Side-chain swaps in a minibinder for a Streptomyces metalloprotein

The target is an HDIG domain-containing metalloprotein from Streptomyces, possibly just one domain of it. Its site is mostly helical, mixing nonpolar side chains with histidines and charged residues, and includes a neighbouring loop.

Target sequence: MPSALDTPQGAAELAESLLPPLGNRWLHTQAVAARAQELAGAVSEADRDLLVAAAWLHDIGYAPELRDTGFHPIDGARHLETLGAPARLVRLVAHHSGAVYEAEQRGLTAELAVY

Starting binder, 69 residues in three helices: RRRERRARAFLRAFRRRLRRMREVSGNVDPVDVIIFVLDLFLDYFGDDDDNEPYFRRAARALRRFLRRR

All structures and outcomes here come from computation, not measurement. Each variant carries swaps in the binder and is compared with the reference, the best design so far.

What happens with phenylalanine 55 to leucine and alanine 59 to tryptophan? Predicted binding is reduced. On the binder's third helix, Phe55 lies against the target's Arg35 and Leu39, whereas leucine reaches only Arg35. Trp59 picks up target Leu39 and Ala42, but binder Ile34 loses Leu39, so the added bulk may disturb the packing nearby.

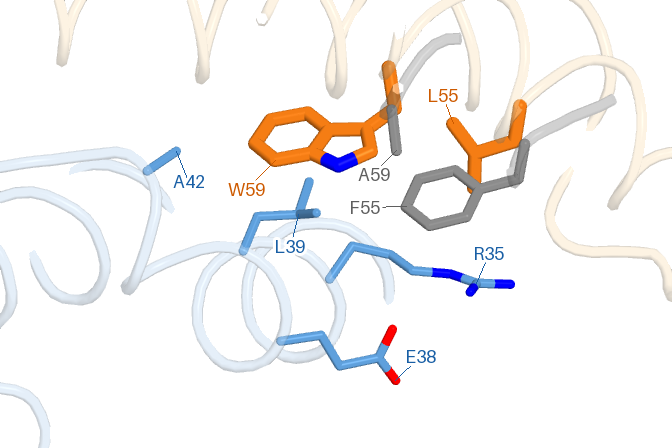
Phenylalanine 55 to leucine and alanine 59 to tryptophan near target Arg35, Leu39 and Ala42, with old side chains gray, new ones orange and the target blue. Each close-up shows one of several predicted models, with close polar atoms joined by dashes; a bond that most other predictions lack is treated as absent in the text.

How about arginine 20 to leucine with leucine 38 to valine? Predicted binding is essentially unchanged. Position 20, on the first helix, gives up a faint touch on target Tyr101. On the second helix, the shorter Val38 keeps target Val32 and Arg35 but lets go of Ala36 and Leu39, apparently at little cost.

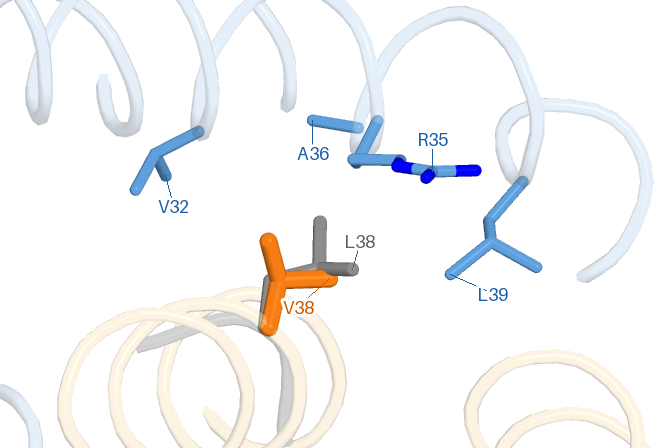
Leucine 38 to valine beside target Val32, Arg35, Ala36 and Leu39.

What if phenylalanine 55 to leucine comes with leucine 66 to alanine? The predicted effect is strongly negative. Leu55 again misses target Leu39, while position 66 skims target Ala42 before and after. Leu66 may help hold the binder's own helices together, a role that target contacts would not reveal.

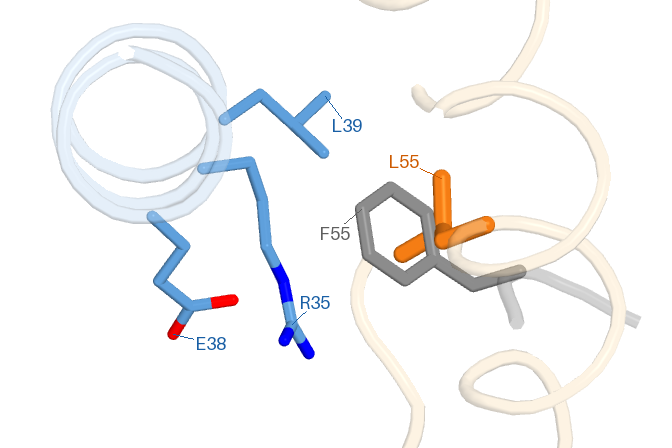
Phenylalanine 55 to leucine beside target Arg35, Glu38 and Leu39.

What do glycine 26 to proline and aspartate 32 to alanine do? This variant is expected to be a stronger binder and becomes the reference. Position 26 sits in a loop without steady target contact, where proline may stiffen the backbone. Asp32 grazes the target's Leu92, His95 and His96, and alanine only Leu92. Removing a charge with no clear partner may help, though either swap could be responsible.

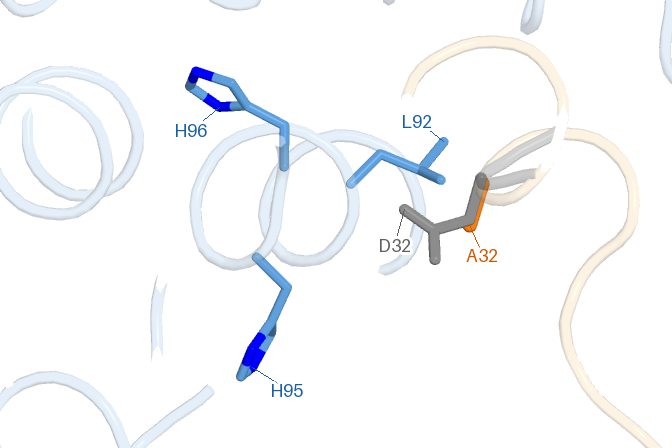
Aspartate 32 to alanine near target Leu92, His95 and His96.

Does anything change with arginine 1 to serine and phenylalanine 36 to leucine? Predicted binding is improved, and both swaps carry forward. Position 1 has no steady target contact, and Leu36 rests on target Ser97 as phenylalanine did. However, binder Arg17 gains a hydrogen bond to that serine's backbone, and binder Arg20 a salt bridge to target Glu104. The smaller leucine may let the first helix settle closer.

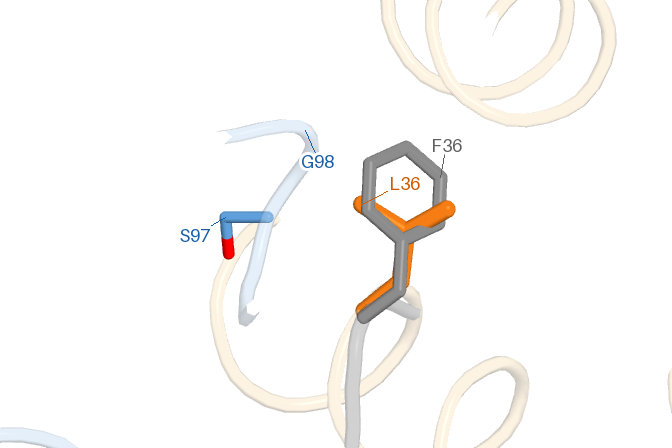
Phenylalanine 36 to leucine beside target Ser97 and Gly98.

How does the model take isoleucine 34 to phenylalanine with aspartate 39 to histidine? The pair is predicted to destabilize the complex greatly. Phe34 keeps target Leu39 and Leu51 and adds Ala42 and Val43. The binder's Asp39 hydrogen bonds to target His28, His58 and Ser97; histidine keeps the bonds to the histidines but only leans on the serine. Both larger side chains may crowd the interface, and this polar pocket may prefer a carboxylate.

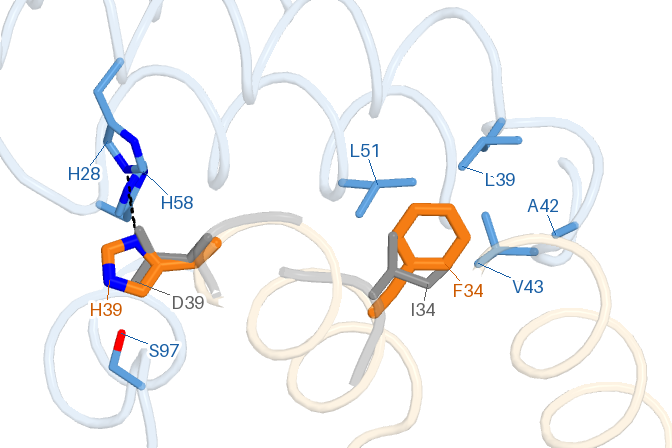
Aspartate 39 to histidine and isoleucine 34 to phenylalanine among target His28, Leu39, Leu51, His58 and Ser97.

And arginine 17 to lysine with leucine 38 to methionine? The variant is less likely to bind, by the model. Lysine drops the hydrogen bond to target Ser97's backbone, and Met38 keeps target Arg35 and Leu39 but loses Val32 and Ala36. Binder Asp39 also loses Ser97, and binder Arg20 its salt bridge, so a looser hold around the target's loop may contribute.

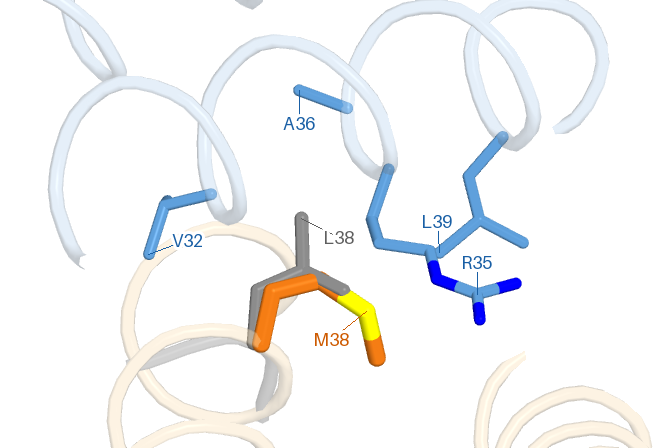
Leucine 38 to methionine beside target Val32, Arg35, Ala36 and Leu39.

What comes of leucine 38 to proline and aspartate 43 to glutamate? Predicted binding falls sharply. Glu43 preserves the salt bridge to target Arg25 and lies against His28, while Pro38 keeps leucine's target partners except Ala36. The likelier trouble is the backbone: proline cannot donate the hydrogen bond a helix needs, and may distort this central one.

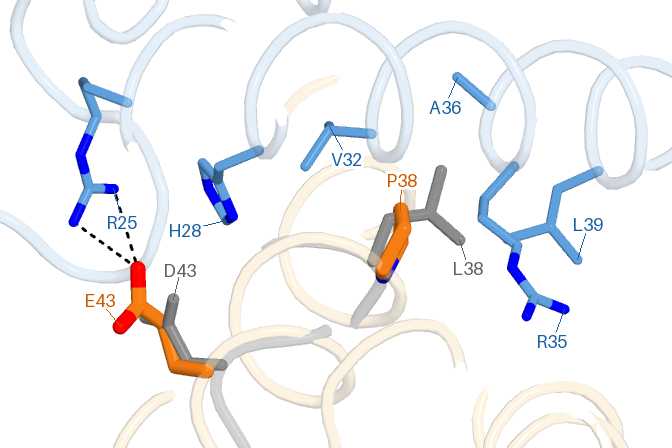
Leucine 38 to proline and aspartate 43 to glutamate near target Arg25, His28, Val32 and Arg35.

Where do glutamate 52 to aspartate and phenylalanine 55 to methionine lead? The model expects a much weaker binder. Asp52 retains the salt bridge to target Arg35 and avoids the like charge of Glu38. Met55, like leucine before it, touches Arg35 but misses Leu39, suggesting that the aromatic ring is needed to span both. Aspartate's poorer fit to helices could also contribute.

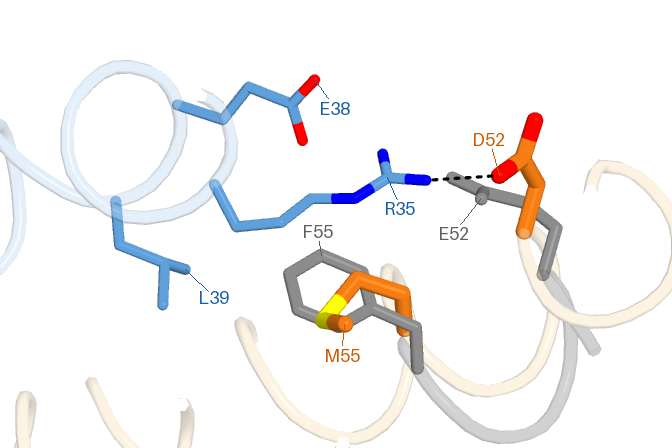
Phenylalanine 55 to methionine and glutamate 52 to aspartate beside target Arg35, Glu38 and Leu39.

What about glutamate 52 to isoleucine with leucine 66 to tyrosine? The predicted effect is heavily negative. Isoleucine cannot form the salt bridge and merely brushes target Arg35, while Tyr66 loses the light touch on target Ala42. The missing charge pair is a plausible cause, but tyrosine may also fit the binder's fold poorly.

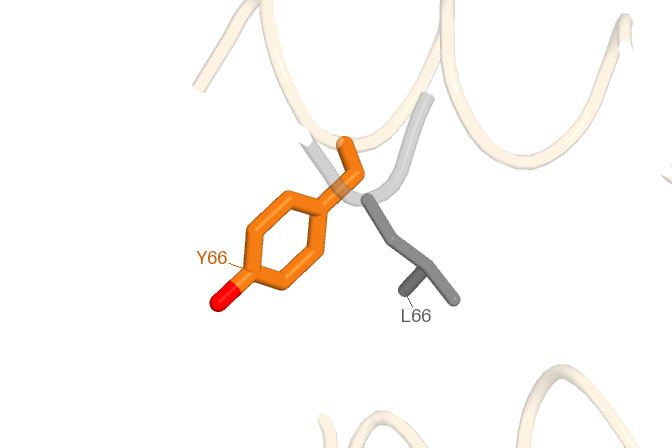
Leucine 66 to tyrosine, with the old binder laid onto the new pose and no target residue close enough to draw.

How do arginine 20 to glutamine and aspartate 43 to leucine fare? They are predicted to stabilize the complex, and this variant becomes the reference. Gln20 trades the salt bridge with target Glu104 for packing against Tyr101. Leu43 gives up the bridge to target Arg25 and has no steady partner, while binder Ile35 regains target His58. Exposed salt bridges can be worth little, and leucine favors helices more than aspartate does, which may explain the gain.

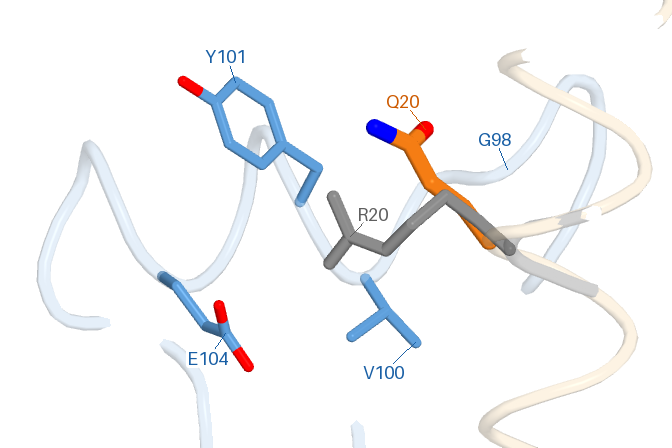
Arginine 20 to glutamine near target Val100, Tyr101 and Glu104.

Do valine 31 to isoleucine and arginine 67 to alanine matter? Predicted binding stays about level. Ile31 adds target Leu50 to valine's Leu51 and Leu92, but binder Ile34 loses target Leu39 and binder Ile35 loses target Leu51, perhaps cancelling the benefit. Neither residue at position 67 engages the target steadily.

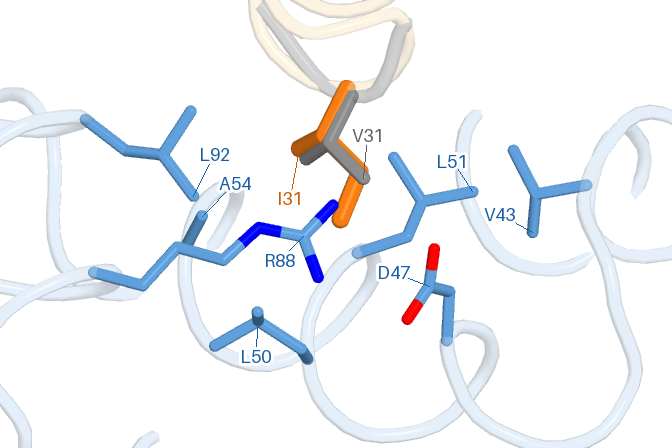
Valine 31 to isoleucine among target Leu50, Leu51 and Leu92.

What follows from valine 24 to alanine and alanine 59 to arginine? A weaker binder is expected. Ala24 still meets target Val100, though with a smaller side chain, and binder Met21 loses target Gly98. Arg59 turns a slight touch on target Leu39 into fuller packing, while binder Ile34 loses that leucine. The first helix may be less well seated.

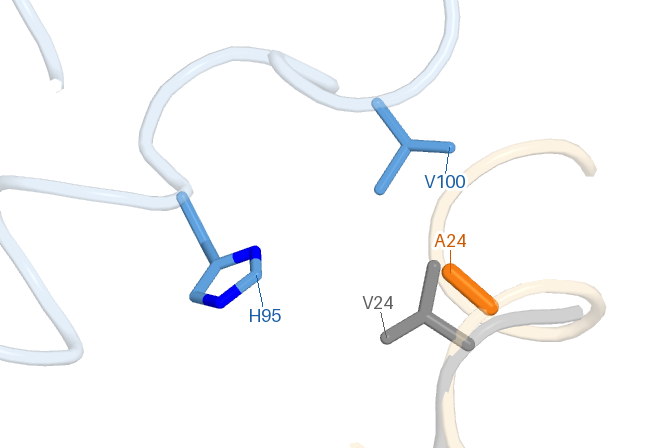
Valine 24 to alanine near target His95 and Val100.

What if phenylalanine 45 to valine joins phenylalanine 65 to valine? The predicted effect is roughly neutral. Neither position holds a steady target contact before or after, so these rings appear dispensable for the modelled interface.

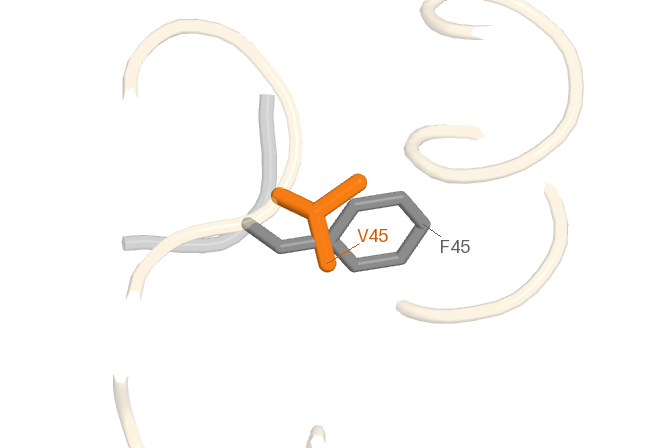
Phenylalanine 45 to valine, with no target residue close enough to draw.

How does valine 31 to isoleucine combine with alanine 59 to arginine? Predicted binding hardly moves. Ile31 adds target Asp47 and Leu50, binder Ile35 again loses target Leu51, and Arg59 lies against target Leu39. Since arginine is tolerated here, the earlier decline more probably came from shrinking Val24.

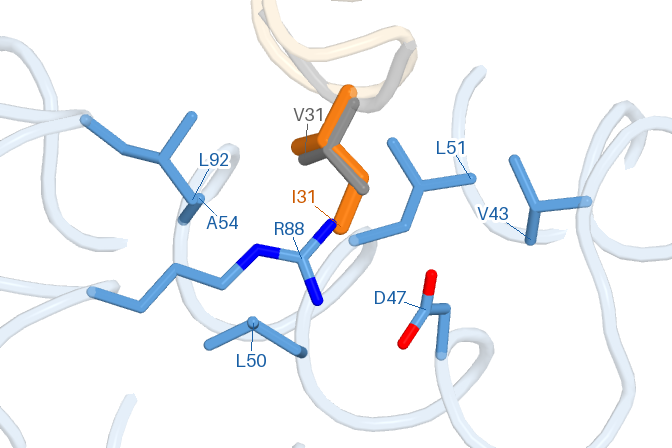
Valine 31 to isoleucine near target Asp47, Leu50, Leu51 and Leu92.

And valine 31 to isoleucine with asparagine 51 to alanine? The variant is about as likely to bind as the reference, by the model. Binder position 51, in a loop, has no steady target contact either way. Ile31 reaches target Leu50 while binder Ile34 and Ile35 each lose a partner, so the extra carbon seems only to redistribute the packing.

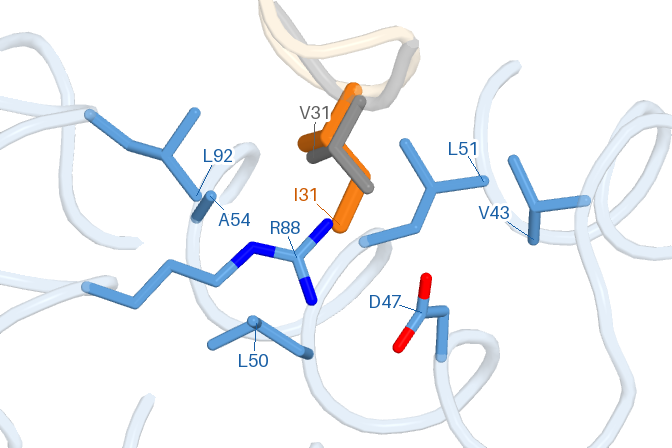
Valine 31 to isoleucine beside target Leu50, Leu51 and Leu92.

What results from alanine 32 to glutamate and leucine 66 to alanine? Predicted binding is greatly reduced. Glu32 presses an acidic side chain against target Leu92 and His95, where alanine only skimmed Leu92. Ala66 lightly touches target Ala42 and Val43. The returning charge may be unwelcome, but every variant replacing Leu66 does much worse, so the cause remains open.

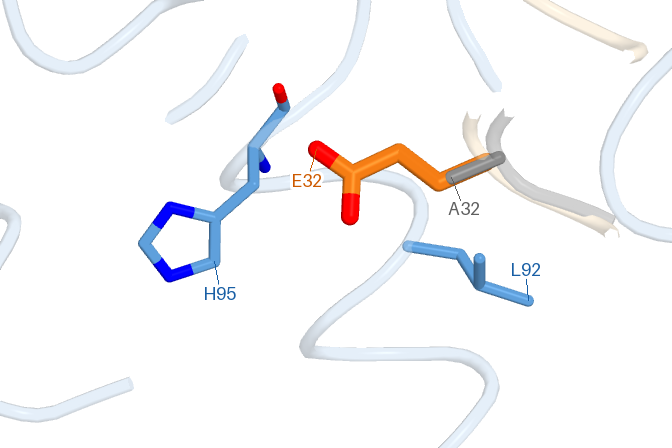
Alanine 32 to glutamate beside target Leu92 and His95.

The best design overall is the reference carrying Ser1, Gln20, Pro26, Ala32, Leu36 and Leu43. It is predicted to bind far better than the start, with a confidently modelled interface.

Final sequence: SRRERRARAFLRAFRRRLRQMREVSPNVDPVAVIILVLDLFLLYFGDDDDNEPYFRRAARALRRFLRRR

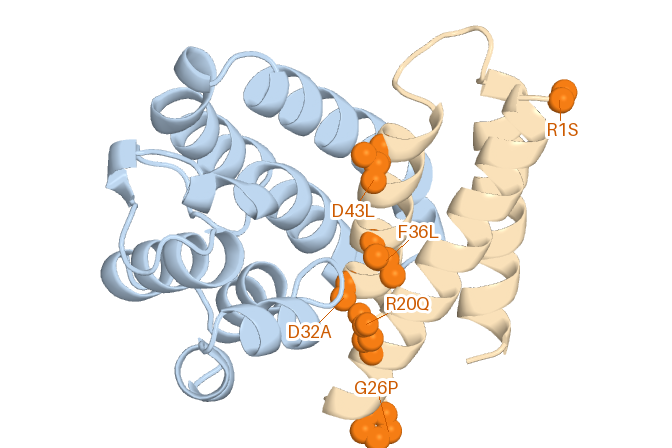
The final complex, with the target pale blue, the binder pale orange and side chains that differ from the start as orange spheres.

The predictions favor a binder whose second helix lays aliphatic side chains at 31, 34, 35, 38 and 42 across the target's Val32, Leu39, Leu51 and Leu92. Binder Asp39 supplies hydrogen bonds to target His28, His58 and Ser97. Acidic binder residues at 47 and 52 pair with target Arg35, and Asp29 with target Arg88, while the binder's Phe55 spans target Arg35 and Leu39. On the first helix, the favored arrangement has Arg17 at the target's Ser97 backbone, Gln20 against Tyr101 and Val24 against Val100.

Because the swaps come in pairs, individual preferences remain inferences. The predictions favor a small, uncharged residue at binder position 32, leucine at 36 and a retained Leu66, and do not require salt bridges from 20 or 43. They argue against proline within the second helix, enlarging 34 and 39 together, shrinking Val24, and giving up the charge at 52 or the ring at 55.